# Side-chain replacements in a minibinder against UPF0102 protein MnTg02_00468

The target is MnTg02_00468, a bacterial protein of the UPF0102 family. Its site comprises a helical stretch of basic, polar and hydrophobic residues, an arginine on a strand, and a loop rich in tryptophan and proline.

Target sequence: MTDRIKARKARRQRSYRKGRWAEQIAAAFLMAKGYRILNRRFRCPVGEVDLIAVRGRRLAFVEVKVRPTLDAALWAVTPRQQDRISRAAAYWLQSRPLEGDQDIGLDVIALAPWRWPRHVTNAFLA

The binder has 75 residues and faces this site with two helices.

Starting binder sequence: MEEGIKKVAKYFDKYLKEVIEEAKEDKELAKEAIEMMIMFAEAGVKEVPGLTEYNKKLIEERIEILKEKLKELEE

The two are predicted to dock like this:
Amino acid sequence: MTDRIKARKARRQRSYRKGRWAEQIAAAFLMAKGYRILNRRFRCPVGEVDLIAVRGRRLAFVEVKVRPTLDAALWAVTPRQQDRISRAAAYWLQSRPLEGDQDIGLDVIALAPWRWPRHVTNAFLA
Amino acid sequence: MEEGIKKVAKYFDKYLKEVIEEAKEDKELAKEAIEMMIMFAEAGVKEVPGLTEYNKKLIEERIEILKEKLKELEE
């Protein structure tokens, strides 16, 4: 095993850890807006979503993107990722009874250095 | 309003403890996390509308704590 293989594994671990920090910042941002975090890194057989949060009757399934600019982050969610988020949301809802007037949102939180996070509600169709 | 920022402050304090503990194994990753926390907290002070002086102080106090911890890790 060469030093290049070890360096590659270390880079993957650092990339994963950087993703953890971004989600923590996004979670704090949502809490400042009055959301309560229900789940982090929700995974199921058909998809995944970074954060699930609720404020009043609004239930948000949130994807977090980090890029050098806010615009780059907003456009970073691919159709494949949108599909996985939608499927994860449907899966979450099937295992929980609906309580009437819930508003379901598929959202994006865009993060960029030195910029306050930007929360785009209903970024995708549910 | 004021309660949302208080909850974030408590969450921040808990999370900083986790970051400092992780610094024992990966100092550079901990420094990066602290730098990110500073960046977003400072952006919050500048960009968040309707920020009371009380909430501004809560955030600014945390920024100073983060800067001190970053200096300690750079030594």

Every structure here is a model, and each effect on binding comes from a calculation on the interface, not from an experiment. Each design is made from the current lead, the best binder up to that point, and all replacements are in the binder.

## Glu42Asp

Glu42, in helix 2, rests against target Trp114. Compared with the starting binder, Glu42Asp is predicted to roughly preserve affinity, and it is not carried forward. Asp42 still reaches Trp114, which suggests that the extra methylene of glutamate contributes little.

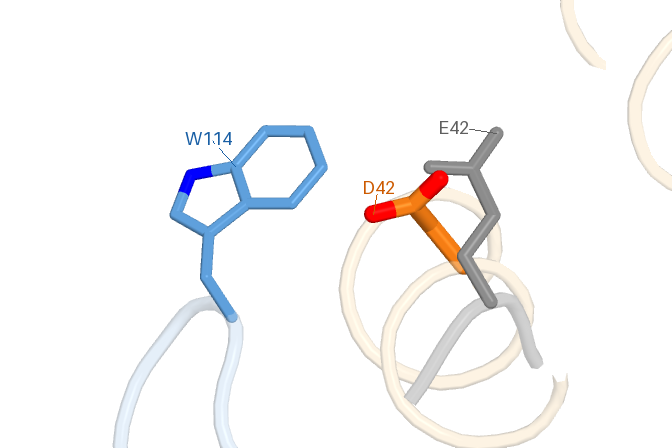
Glu42Asp beside target Trp114, with the old side chain in gray, the new one in orange and target residues in blue. Only one of the repeated predictions is pictured each time, with dashes for its possible hydrogen bonds; some don't hold up in repeat predictions, and the text doesn't count them.

## Gly4Ile + Tyr15Gly

In helix 1, Gly4 grazes target Met31 and Ala32, while Tyr15 lies against target Trp21 and Gln24. The pair weakens predicted affinity. No reliable bound structure emerges. Crowding at position 4 and loss of the ring at position 15 are both plausible causes, and this design cannot separate them.

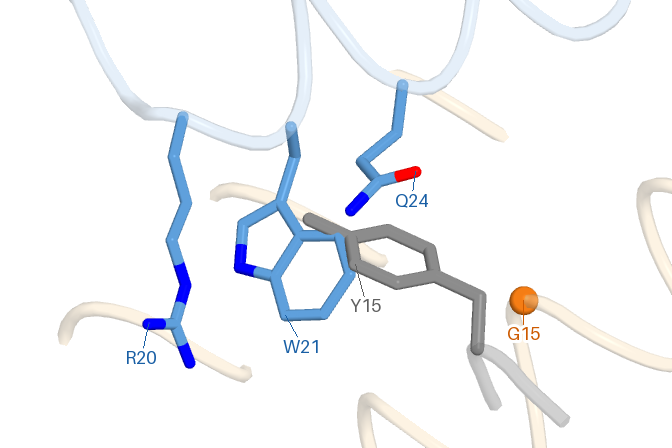
Tyr15Gly with target Arg20, Trp21 and Gln24.

## Leu29Tyr

Leu29, in helix 2, contacts target Arg17. With Leu29Tyr, the modelled binder binds more strongly and becomes the current lead. Tyr29 spans target Arg17, Arg20 and Trp21, and binder Asp26 gains a contact with Arg17. The larger, polar-tipped ring probably suits this patch of flat guanidinium and indole groups.

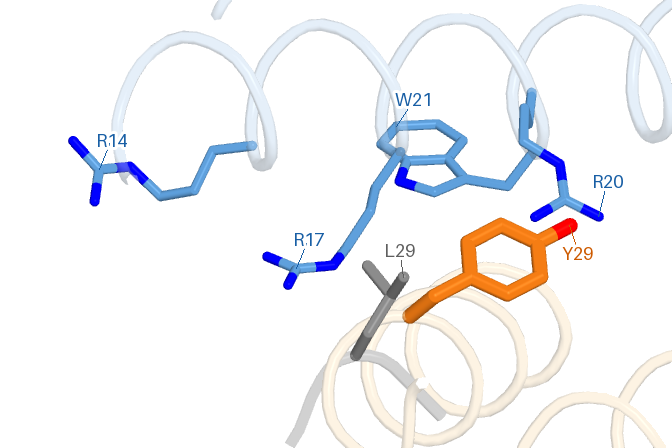
Leu29Tyr with target Arg14, Arg17, Arg20 and Trp21.

## Glu32Tyr

In the current lead, Glu32 of helix 2 lies against target Arg17. Glu32Tyr is predicted to reduce affinity sharply. The complex is too uncertain to assign new contacts, but a bulky neutral ring may fit this basic surface less well than a flexible acid.

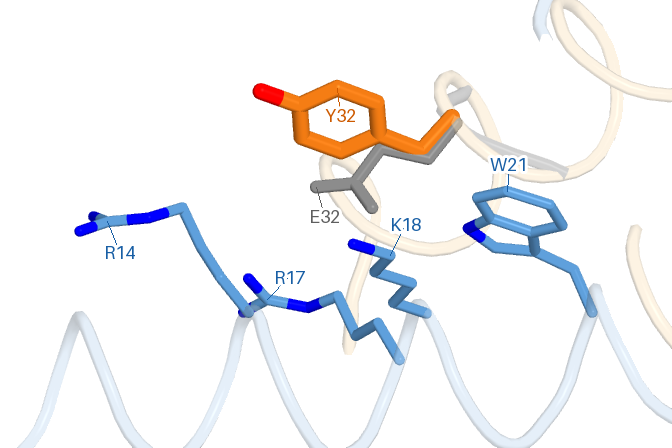
Glu32Tyr laid onto the earlier design's pose, with target Arg14, Arg17, Lys18 and Trp21.

## Tyr29Phe

This replacement removes the hydroxyl from Tyr29, which touches target Arg17, Arg20 and Trp21. It greatly weakens computed affinity. Phe29 retains only Arg17, and binder Asp26 no longer packs against that arginine. A ring alone thus appears insufficient, and the hydroxyl may help position it across the patch.

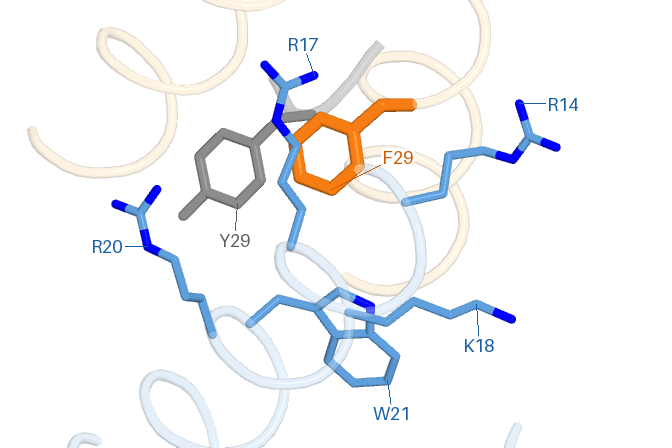
Tyr29Phe with target Arg17, Arg20, Trp21 and their neighbors.

## Phe40Glu

Phe40, in helix 2, sits among target Ile25, Leu111, Ala112, Arg115 and Pro117. The Phe40Glu design is expected to bind far more weakly than the current lead. It has no dependable placement on the target, probably because a carboxylate is costly to bury in this largely nonpolar space between helix and loop.

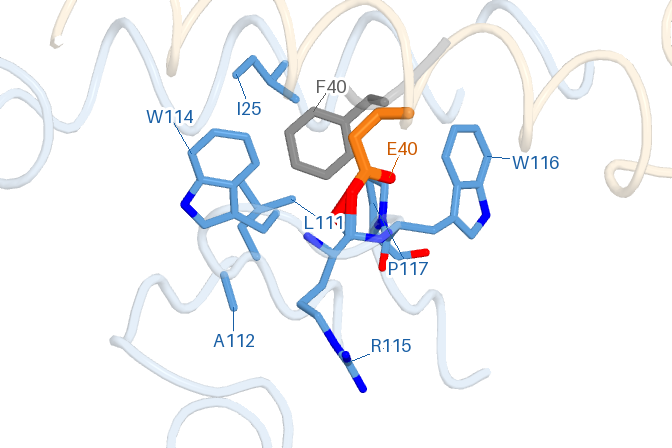
Phe40Glu with target Ile25 and loop residues including Leu111, Arg115 and Pro117.

## Ala43Asn

Ala43, in helix 2, touches target Trp114, Arg115 and Trp116. Ala43Asn is predicted to enhance affinity, and it joins Leu29Tyr in the current lead. Asn43 itself contacts only Trp116. Elsewhere, binder Phe12, Glu28 and Met36 gain contacts with target Ala28, Arg17 and Ile25, respectively, while binder Phe40 leaves target Leu111, Ala112 and Arg115. The benefit may therefore come from the binder settling toward the target's helical stretch.

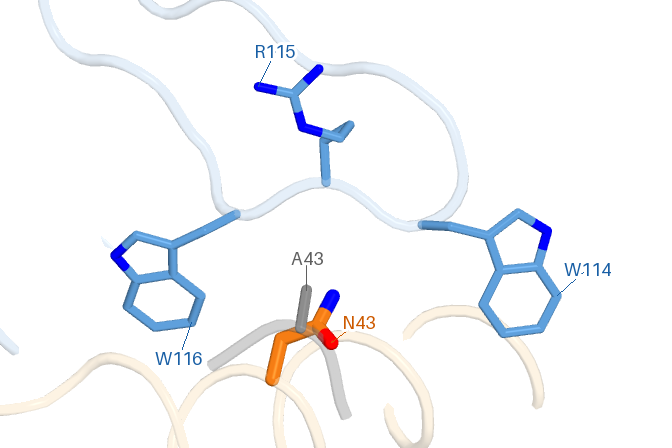
Ala43Asn with target Trp114, Arg115 and Trp116.

## Phe12Arg + Phe40Leu

Phe12, in helix 1, touches target Ala28, and Phe40 now lies among target Ile25, Ala28, Phe29, Trp116 and Pro117. Together the replacements severely weaken predicted affinity, leaving no trustworthy model of the complex. Either a new charge near this hydrophobic center or a smaller side chain within it could be responsible.

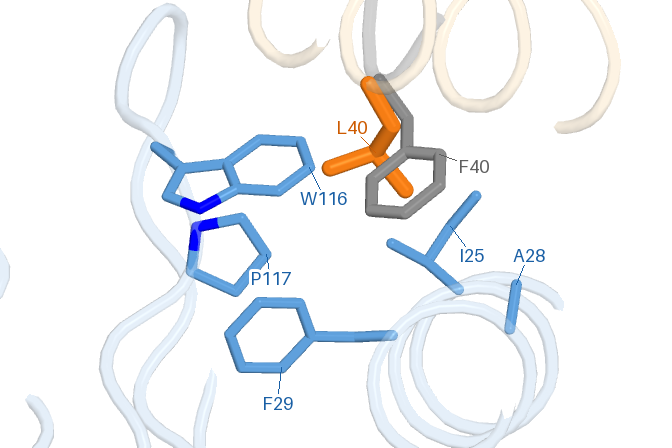
Phe40Leu laid onto the earlier design's pose, with target Ile25, Ala28, Phe29, Trp116 and Pro117.

## Tyr11Phe

Tyr11, in helix 1, hydrogen-bonds to target Gln24 and Arg40 and also lies against Ala28 and Met31. With Tyr11Phe, the modelled binder binds more weakly than the current lead. The ring still meets Gln24, Ala28 and Met31, but both hydrogen bonds disappear, which is the likely cause. Binder Met1 also loses contact with target Lys33.

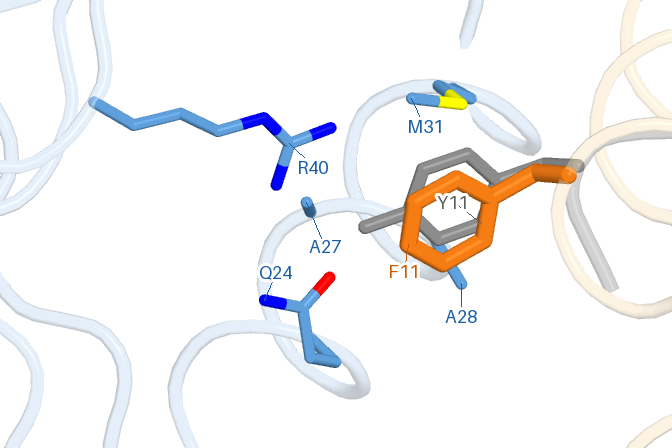
Tyr11Phe with target Gln24, Ala27, Ala28, Met31 and Arg40.

## Met39Tyr

Met39, in helix 2, rests on Pro113 and Trp114 of the target loop. Met39Tyr is predicted to reduce affinity by a large margin. The bound arrangement is uncertain, but a rigid ring may follow the loop's surface less well than flexible methionine.

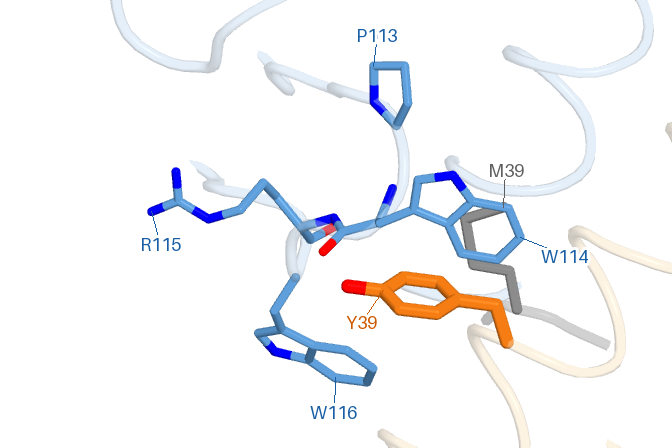
Met39Tyr with target Pro113, Trp114, Arg115 and Trp116.

## Glu47Tyr

Glu47, at the end of helix 2, contacts target Trp116. Replacing it with tyrosine weakens computed affinity. Tyr47 touches the same tryptophan, so the contacts do not explain the decline.

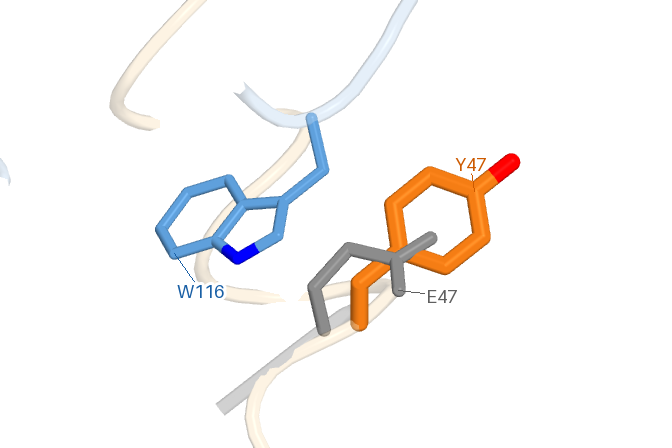
Glu47Tyr with target Trp116.

## Met39Phe + Glu47Asn

Both positions face the target loop, Met39 at Pro113 and Trp114, and Glu47 at Trp116. This design is expected to bind more weakly than the current lead. Phe39 trades Pro113 for target Arg115, while Asn47 stays on Trp116. Binder Glu32 exchanges a hydrogen bond to target Trp21 for a salt bridge to Arg17, and binder Val48 loses Trp116. The interface seems to shift, though neither replacement can be singled out.

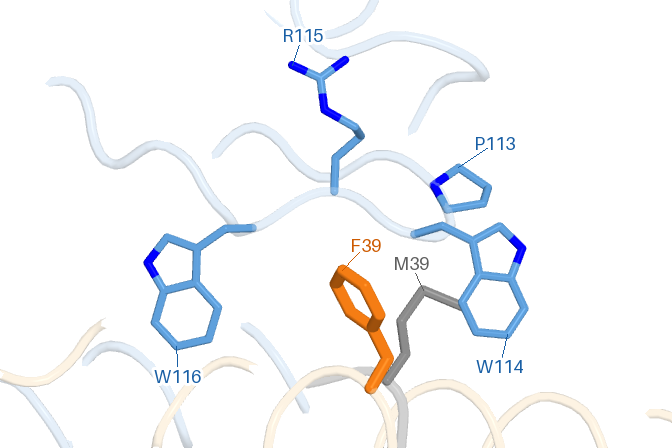
Met39Phe with target Pro113, Trp114, Arg115 and Trp116.

## Gly4Glu + Tyr11Leu

Gly4 lies just within reach of target Met31 and Ala32, and Tyr11 supplies the hydrogen bonds to target Gln24 and Arg40. The pair greatly weakens predicted affinity, and the binder cannot be placed reliably. Leucine cannot form those bonds, and glutamate brings bulk and charge toward a nonpolar surface, so either may contribute.

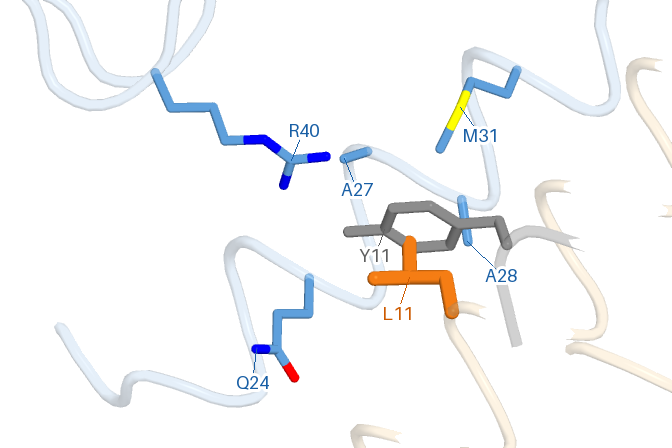
Tyr11Leu with target Gln24, Ala27, Ala28, Met31 and Arg40.

## Tyr15Phe

Tyr15 contacts target Gln24 in the current lead. With Tyr15Phe, the binder is computed to bind far more weakly, and no well-defined complex results. The hydroxyl appears important, although Tyr15 shows no hydrogen bond to the target that would explain so large an effect.

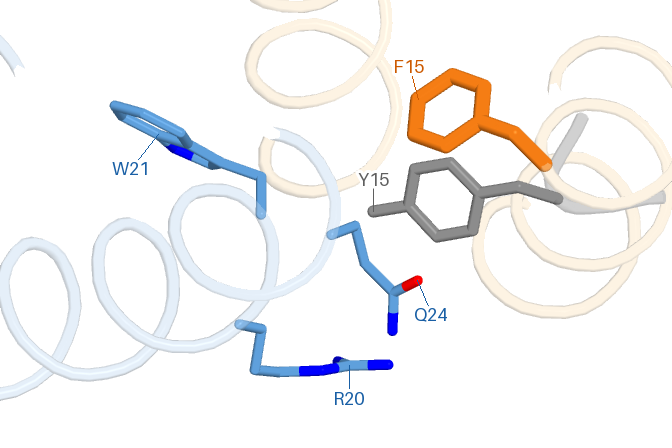
Tyr15Phe laid onto the earlier design's pose, with target Arg20, Trp21 and Gln24.

## Glu2Asn + Val45Leu

Neither Glu2 in helix 1 nor Val45 in helix 2 makes a persistent contact with the target. This design is predicted to bind more strongly than the current lead, and both replacements are carried forward. The new residues also lack persistent target contacts, so the gain has no direct explanation. Leucine favors helices more than valine does and might steady helix 2, but neither replacement is tested alone.

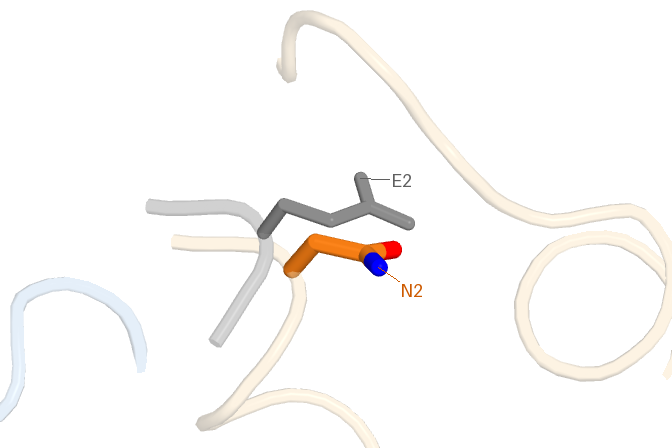
Glu2Asn, with no target residue close enough to be drawn.

## Gly4Tyr

Gly4 still only brushes target Met31 and Ala32. Compared with the current lead, Gly4Tyr is predicted to reduce affinity sharply. As in the paired designs with isoleucine or glutamate here, no reliable complex emerges. Helix 1 may approach the target too closely at this point to admit a large side chain.

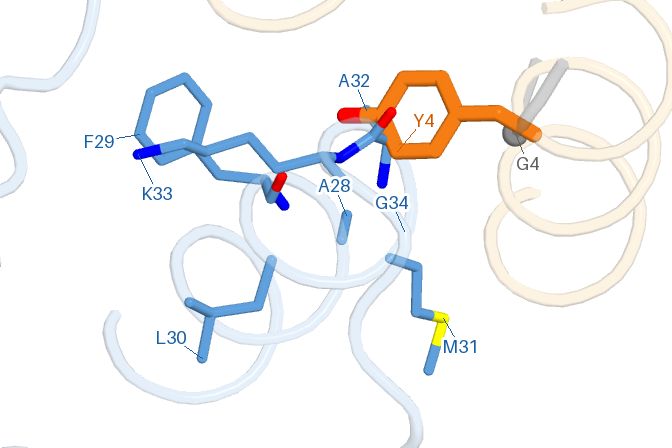
Gly4Tyr laid onto the earlier design's pose, with target residues Ala28 through Gly34.

## Met39Phe

Met39, which contacts target Pro113 and Trp114, now becomes phenylalanine with no accompanying replacement. This greatly weakens modelled affinity. Phe39 again touches target Trp114 and Arg115 and leaves Pro113, while binder Met36 loses target Ile25. Taken with Met39Tyr, the result suggests that these rings fit the loop poorly.

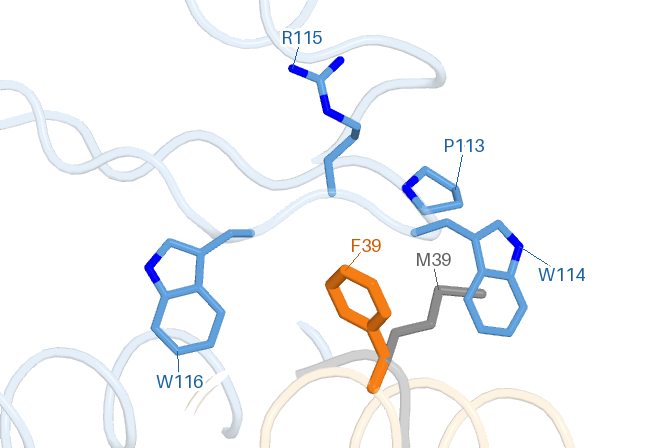
Met39Phe beside target loop residues Pro113 through Trp116.

## The final design and the target's preferences

The best design overall is Glu2Asn + Leu29Tyr + Ala43Asn + Val45Leu. It is predicted to bind far more strongly than the starting binder, and its interface is modelled with confidence.

Final binder sequence: MNEGIKKVAKYFDKYLKEVIEEAKEDKEYAKEAIEMMIMFAENGLKEVPGLTEYNKKLIEERIEILKEKLKELEE

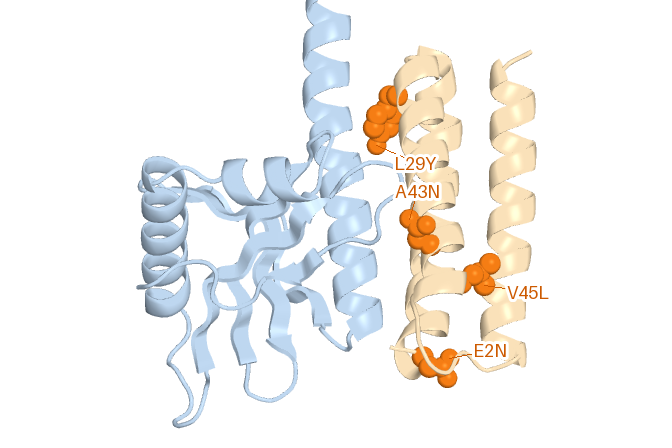
The whole final complex, with the target in pale blue, the binder in pale orange and side chains that differ from the start as orange spheres.

Along the polar part of the site, the predictions favor tyrosine at binder positions 11, 15 and 29, with phenylalanine a poorer choice at each. Tyr11 hydrogen-bonds to target Gln24 and Arg40, Tyr15 rests on Gln24, and Tyr29 covers target Arg17 and Trp21. Acidic binder residues accompany them: Glu32 hydrogen-bonds to Trp21, while Glu22 and Asp26, neither of which is varied, form salt bridges with target Arg20 and Arg17, respectively.

In the hydrophobic part, the predictions favor binder Phe40 between the target's helical stretch and loop, flexible Met39 against target Pro113 and Trp114, and Asn43 beside target Trp116. Binder position 42 tolerates either acid, and Asn2 with Leu45 is favored as a pair without steady target contact. The models disfavor a charge at position 40, a large side chain at position 4, and the aromatic replacements tried at positions 32, 39 and 47.